Designing a minibinder against a bacterial muconolactone isomerase domain

A binder at this site had to cover nonpolar surface on strands and loops while accommodating the charged and amide side chains of a neighbouring helix. Burying the former is usually favourable, but taking water from the latter is costly unless they receive new partners. The target was a bacterial muconolactone isomerase domain-containing protein, and the binder had 93 residues.

Target sequence: MDFFVTAAPGLTAEAEAYQAEEKQALNELRAEGVVSAAYVRTDGQGLVGIVHGTDLDDVKAHLARLPFVAHGYMAFDYVPIVPV

Starting binder: NNNSSKTPVGQLNNIVMDIINGKSKLSPEEVEKKAKELLKGTDAMDFLMLNMMKKLLKKKIKKTKDKEDKKAAKIARKLIKKRMKEIVKEAQQ

Structure prediction before any mutation:
Amino acid sequence: MDFFVTAAPGLTAEAEAYQAEEKQALNELRAEGVVSAAYVRTDGQGLVGIVHGTDLDDVKAHLARLPFVAHGYMAFDYVPIVPV
Amino acid sequence: NNNSSKTPVGQLNNIVMDIINGKSKLSPEEVEKKAKELLKGTDAMDFLMLNMMKKLLKKKIKKTKDKEDKKAAKIARKLIKKRMKEIVKEAQQ
């Protein structure tokens, strides 16, 4: 299943402690094919991405590997999508 | 914890948070020099962190009565805003 995911802006200064781990984890998720696209909104209003897994619970488990998600600095909304 | 980082964006965050908290020991000129160098090491994955710093500095500029803090905050915010525009421009090529 494929999902369009969004995260609202809301990082605090404390999230900086995990910035290097966040970059590493995102790169790993890209290499595994879990994240096929990742974008930052140029207006600063959040992140958007395209993610893949067997179902919603599987995709949530994958994104929970991101330190910002695991530590509560970021939360995603999930919209199931299909190719056209 | 917000006290230290080895990354350029983390070191910039420390400088910014010292200004925000009224604890900066850097002159506005020292802030300009350090921020310019650290911002060279930032990329698109730092964009939300840069935007957070920009917003906090805007609030500090409005609230502070300290002329040195205000000047330092204006310089840092201007440089961060410039870097954010550069990141977007580079990504659109």
């Amino acid at each position: 299943m494929d999902f369009f995911v969004t995260a609202a802006p809301g990082l605090t200064a404390e999230a900086e402690a995990y910035q290097a781990e966040e970059k590493q984890a995102l790169n790993e998720l890209r290499a595994e094919g879990v994240v096929s696209a990742a974008y930052v909104r140029t207006d600063g209003q959040g992140l958007v991405g395209i993610v893949h897994g067997t179902d919603l619970d599987d995709v949530k488990a994958h994104l929970a590997r991101l330190p910002f998600v695991a530590h509560g600095y970021m939360a995603f909304d999930y919209v199931p999508i299909v190719p056209v | 914890n917000n006290n230290s980082s080895k990354t350029p964006v983390g070191q910039l965050n420390n400088i910014v948070m010292d200004i925000i908290n009224g604890k900066s020991k850097l002159s506005p000129e020292e802030v300009e020099k350090k921020a310019k160098e650290l911002l060279k090491g930032t990329d698109a994955m730092d964009f939300l962190m840069l935007n957070m710093m920009k917003k906090l500095l805007k609030k500090k500029i409005k609230k502070t009565k300290d002329k040195e803090d205000k000047k330092a905050a204006k310089i840092a915010r201007k440089l961060i805003k410039k870097r954010m525009k550069e990141i977007v421009k580079e990504a659109q090529q």

All structures and outcomes here were computed rather than measured, and real binding may differ. Every mutation was in the binder, and the starting design was the first running best.

The binder with arginine in place of Ser5 and alanine in place of Met49 was predicted to underperform the running best. Ser5 had hydrogen-bonded to target Glu16, and Met49 had rested against target Ala15 and Glu16. Arginine found no stable partner and alanine hardly reached Glu16, so both probably loosened the hold on that helix.

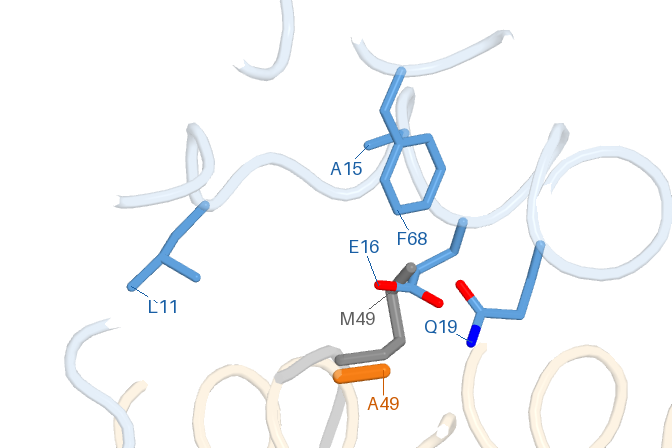
Alanine (orange) in place of Met49 (gray), with target residues including Ala15, Glu16 and Gln19 in blue. Throughout, dashed lines are the polar contacts of just the one model drawn; some don't hold up in repeat predictions, and the text doesn't count them.

Glutamate in place of Met45 and leucine in place of Val88 rendered the binder far less potent in the prediction. Met45 had lain against target Lys23 and Leu26, and Val88 against target Thr42. The mutant could not be placed reliably on the target, leaving no contacts to explain the loss.

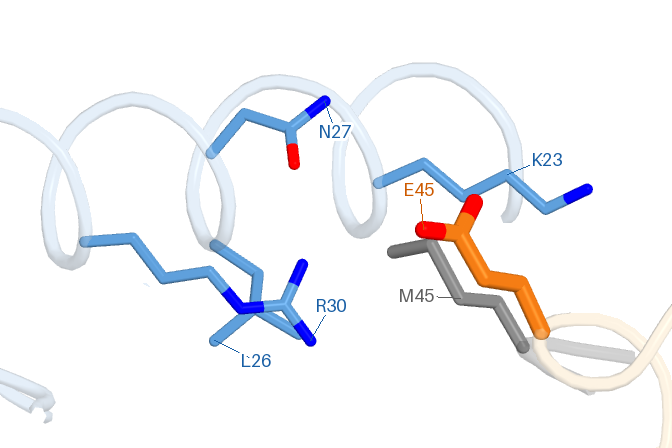
Glutamate in place of Met45, with target Lys23, Leu26 and Asn27.

Valine in place of Leu48, with histidine in place of Met52, seemed to hurt modelled binding. Leu48 had reached target Val40, Gly46 and Leu47, but the shorter valine kept only the last. Histidine shifted position 52 from target Thr12 and Ala13 to Leu11 and Thr12. Poorer nonpolar coverage was a plausible cause.

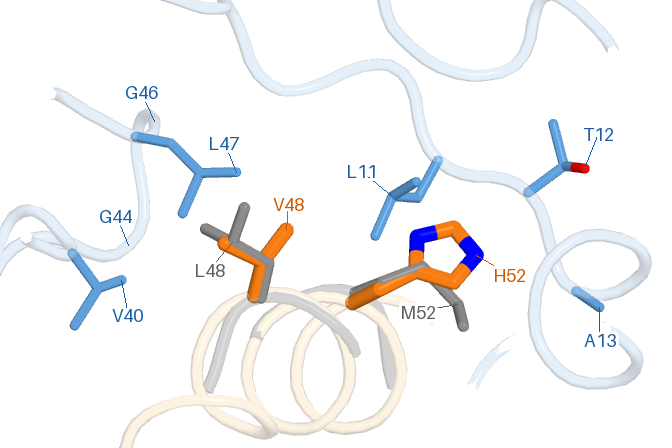
Valine in place of Leu48 and histidine in place of Met52, with target Leu11, Thr12, Val40 and Leu47.

The mutant with leucine in place of Ala44 and alanine in place of Val88 was expected to bind less well than the running best. Leucine settled against target Val40, which Ala44 had only grazed, and position 88 still met target Thr42. These contacts did not explain the decline.

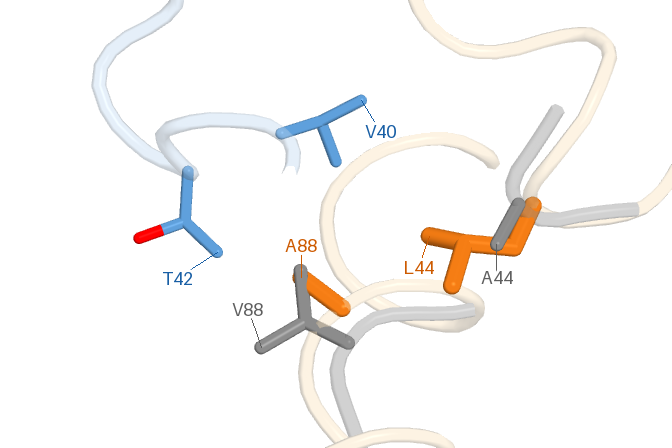
Leucine in place of Ala44 and alanine in place of Val88, with target Val40 and Thr42.

Threonine in place of Met17 and tryptophan in place of Asp46 lowered predicted potency. Asp46 had made a hydrogen bond to target Gln19 and a salt bridge with target Lys23, whereas the uncharged tryptophan merely leaned on Gln19. Position 17 let go of target Ala13, and hydrogen bonds elsewhere disappeared, suggesting a disrupted polar network.

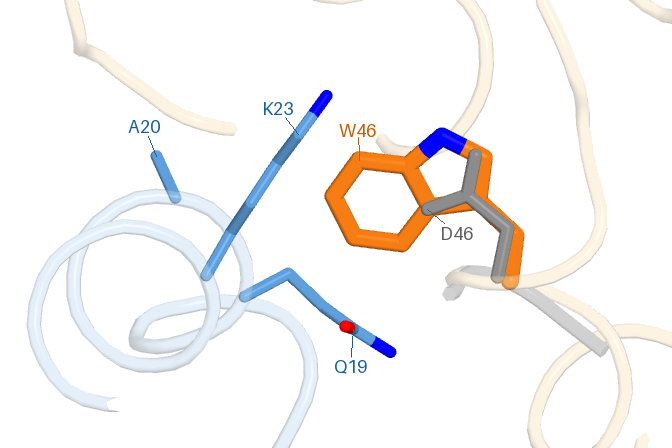
Tryptophan in place of Asp46, with target Gln19, Ala20 and Lys23.

Leucine in place of Ser5 and phenylalanine in place of Leu48 appeared to weaken computed binding. The ring reached target Pro9 and Leu11 but left Val40. Hydrogen bonds from binder Ser5 to target Glu16 and from binder Asn13 to the backbone of target Ala13 also vanished, perhaps outweighing the new packing.

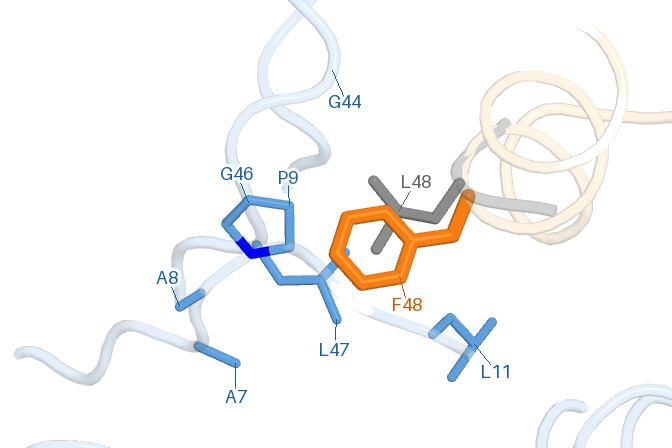
Phenylalanine in place of Leu48, with target Pro9, Leu11, Gly46 and Leu47.

The binder with phenylalanine in place of Asn13 and leucine in place of Phe47 was predicted to outbind the running best. Phe13 gave up asparagine's hydrogen bond and lay across target Ala13 and Glu16, while the new leucine kept target Val40 but lost Thr42. Binder Ser4 took over Ser5's hydrogen bond to Glu16. Covering the helix with a broad ring may have helped, although neither mutation was tested alone. Both were carried forward.

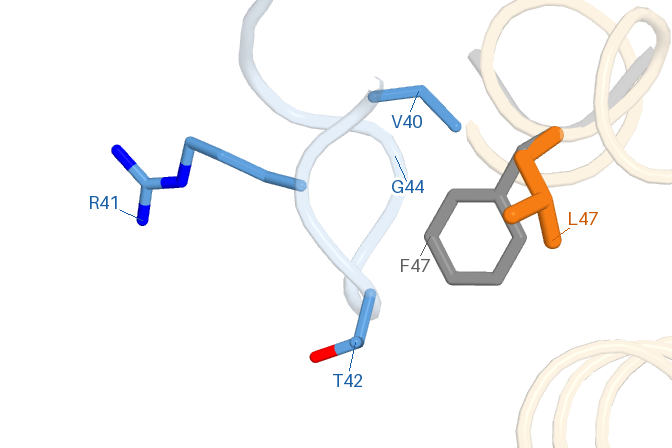
Leucine in place of Phe47, with target Val40, Thr42 and Gly44.

Isoleucine in place of Ala44 and glutamine in place of Met45 rendered the binder more potent in the model. Isoleucine closed up against target Val40. Glutamine kept the backbone hydrogen bond to target Gln19 and the contact with Lys23, but traded target Leu26 for a hydrogen bond to Asn27. Each side chain plausibly suited its surroundings, one nonpolar and one polar, and this mutant became the running best.

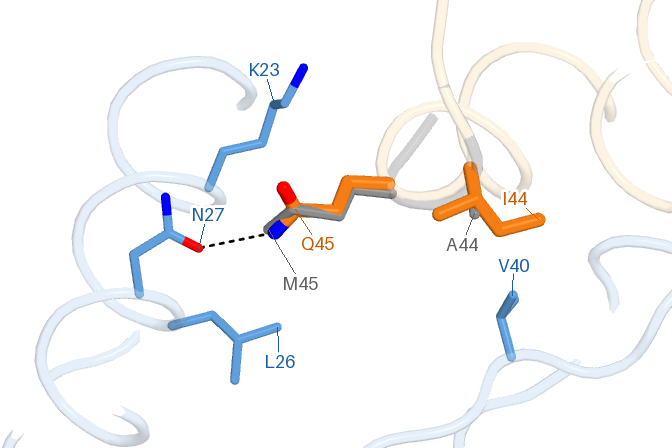
Isoleucine in place of Ala44 and glutamine in place of Met45, with target Lys23, Asn27 and Val40.

Serine in place of Asn1, with isoleucine in place of Met49, seemed to help predicted binding. Position 1 only skimmed the target, at Glu21 before and Ala17 after. Isoleucine kept target Glu16 and Gln19 but lost Ala15, so the contacts did not explain the gain, though a less flexible side chain may cost less to immobilize. Both mutations were kept.

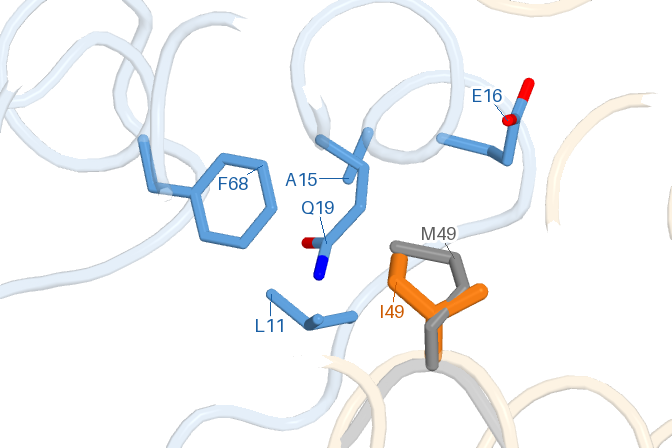
Isoleucine in place of Met49, with target Ala15, Glu16 and Gln19.

The binder with leucine in place of Val9 and arginine in place of Lys34 roughly matched the running best in computed binding. Leucine met target Gln19 more fully than valine had, and position 34 stayed out of the interface. Binder Gln45 lost its hydrogen bond to target Asn27, possibly cancelling any benefit. Neither mutation was kept.

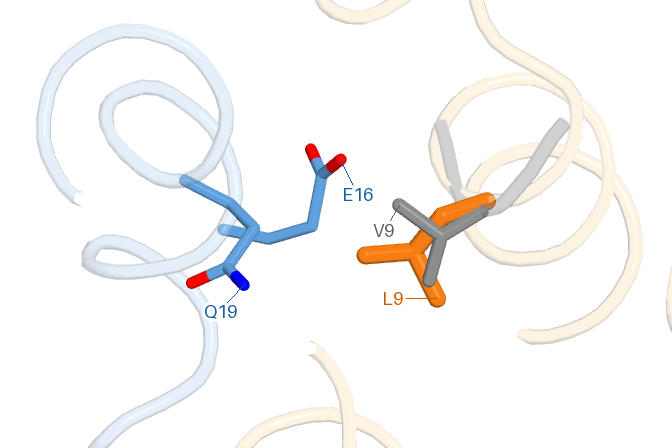
Leucine in place of Val9, with target Glu16 and Gln19.

Valines in place of Leu48 and Leu56 sharply reduced predicted potency. Leu48 by then touched target Pro9, Leu11, Val40, Gly44 and Leu47, of which valine retained only Pro9 and Gly44. Position 56 lost a marginal contact with target Ala13. As before, valine looked too short for position 48.

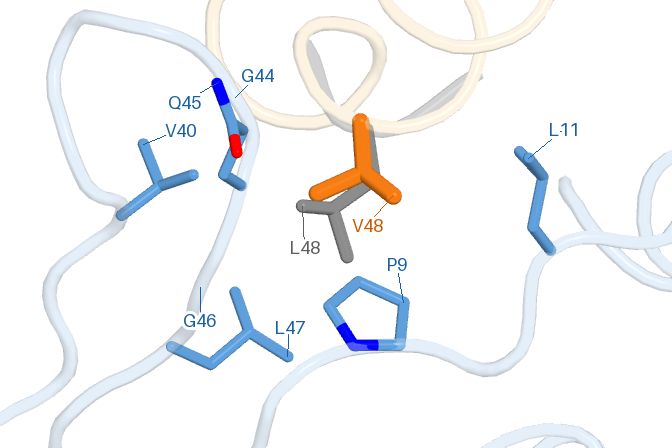
Valine in place of Leu48, with target Pro9, Leu11, Val40, Gly44 and Leu47.

Threonine in place of Val9 and tyrosine in place of binder Asp43 seemed to hurt modelled binding badly. Valine had only brushed target Glu16 and Gln19, but aspartate had formed a salt bridge with target Lys23. Neither replacement made a lasting contact, and binder Gln45 released target Asn27. The missing charge was the likeliest cause.

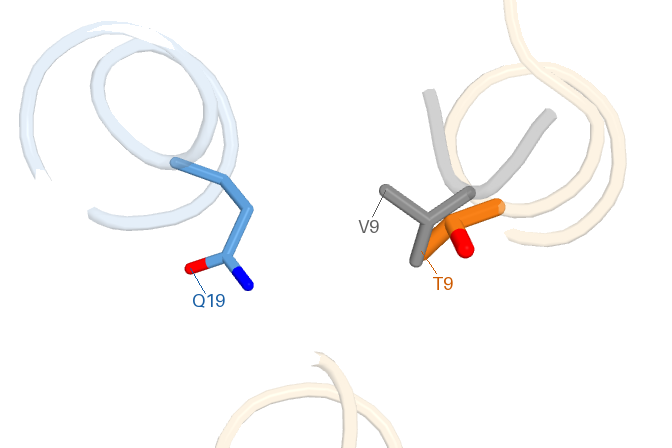
Threonine in place of Val9, with target Gln19.

The mutant with methionine in place of Phe13 and histidine in place of binder Gln45 was predicted to fall far short of the running best. Methionine still covered target Ala13 and Glu16. Histidine kept target Gln19 and Lys23 but made no hydrogen bond to Asn27, perhaps because its ring could not reproduce the amide's geometry.

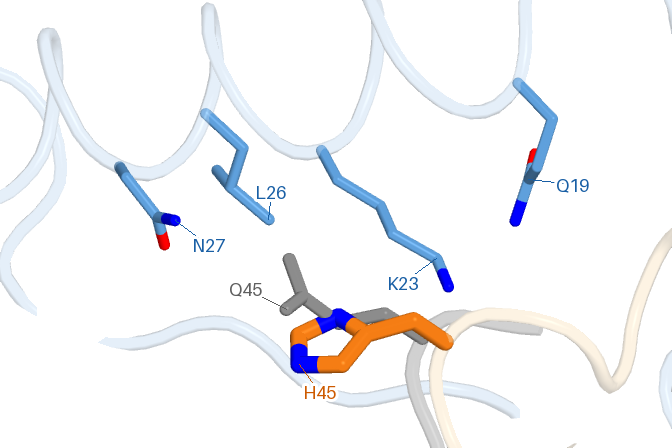
Histidine in place of binder Gln45, with target Gln19, Lys23 and Asn27.

Leucine in place of Phe13 and tyrosine in place of binder Asp43 rendered the binder far less potent in the prediction. Leucine preserved the contacts with target Ala13 and Glu16. Target Lys23, however, lost its salt bridges to binder positions 43 and 46 and its contact with binder Gln45, suggesting that these interactions supported one another.

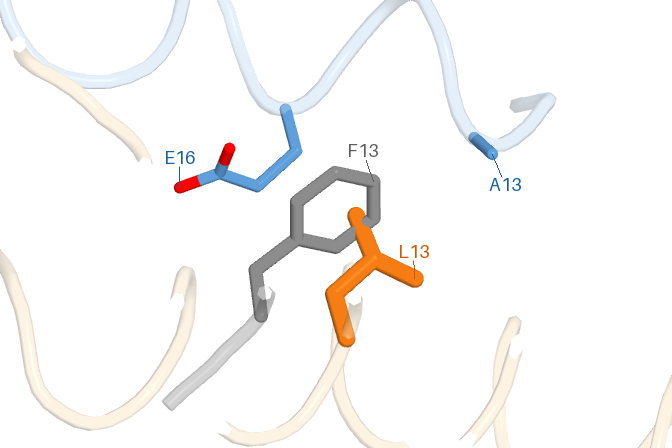
Leucine in place of Phe13, with target Ala13 and Glu16.

Serine in place of Ile49 and arginine in place of Lys55 appeared to weaken computed binding greatly. Position 55 grazed the target's Gln45 either way. Serine replaced isoleucine's packing against target Glu16 and Gln19 with hydrogen bonds to both. Such bonds compete with water, and probably did not repay the lost nonpolar contact.

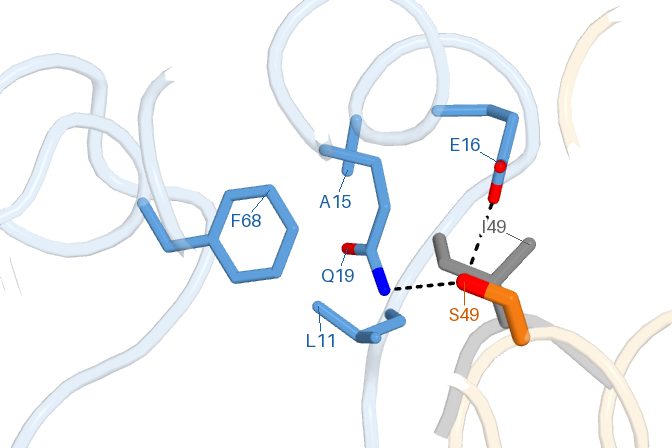
Serine in place of Ile49, with target Ala15, Glu16 and Gln19.

The binder with histidines in place of Ser1 and Asp46 was expected to underperform the running best by a wide margin. Position 1 lost only a faint contact with target Ala17. Like tryptophan earlier, His46 rested on target Gln19 without the hydrogen bond or the salt bridge to target Lys23, again pointing to a need for the carboxylate.

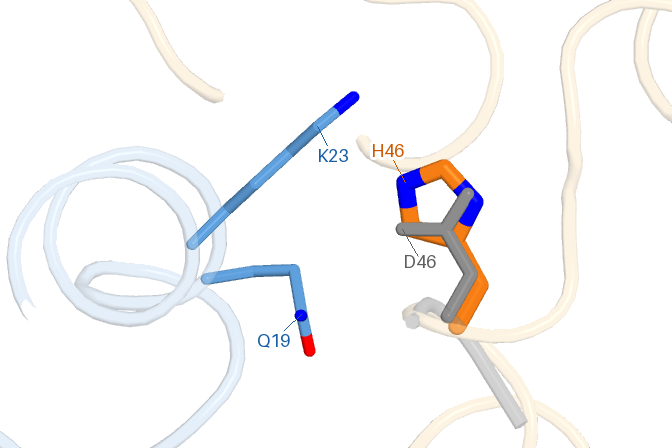
Histidine in place of Asp46, with target Gln19 and Lys23.

Tyrosine in place of Phe13 and arginine in place of Ile49 left the binder far less potent in the model. Tyrosine kept phenylalanine's contacts, and arginine formed a salt bridge with target Glu16 while still touching Gln19. Yet binder Met17 left target Ala13, binder Asp43 lost target Lys23, and binder Gln45 lost its backbone hydrogen bond to target Gln19. Accommodating the larger residues may have shifted the interface.

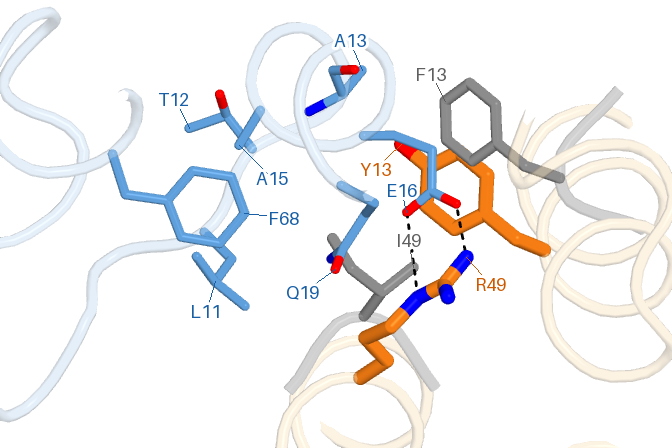
Tyrosine in place of Phe13 and arginine in place of Ile49, with target Ala13, Glu16 and Gln19.

The best design overall carried Ser1, Phe13, Ile44, Gln45, Leu47 and Ile49. It was predicted to bind far better than the start, with a confidently modelled interface.

Final binder: SNNSSKTPVGQLFNIVMDIINGKSKLSPEEVEKKAKELLKGTDIQDLLILNMMKKLLKKKIKKTKDKEDKKAAKIARKLIKKRMKEIVKEAQQ

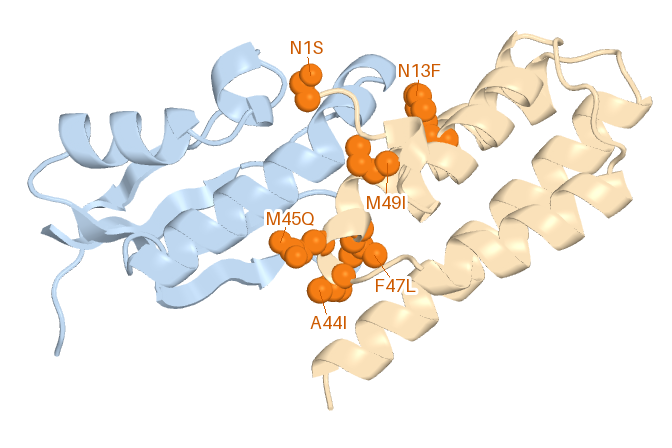
The final complex, with the target pale blue, the binder pale orange and side chains that differ from the start as orange spheres.

Because mutations came in pairs, preferences at single positions remained inferences. The predictions favored nonpolar side chains over the target's strands and loops, with binder Ile44, Leu47 and Leu48 around target Val40, supported by binder Met52 and Val88. Along the target helix, they favored binder Phe13 and Met17 over Ala13, and binder Ile49 against Glu16 and Gln19. Farther along they favored polar partners: binder Asp43 and Asp46 for target Lys23, and binder Gln45 for target Asn27. They argued against removing either aspartate, shortening or enlarging Leu48, exchanging Phe13 even for similar residues, or putting a small or charged side chain at position 49.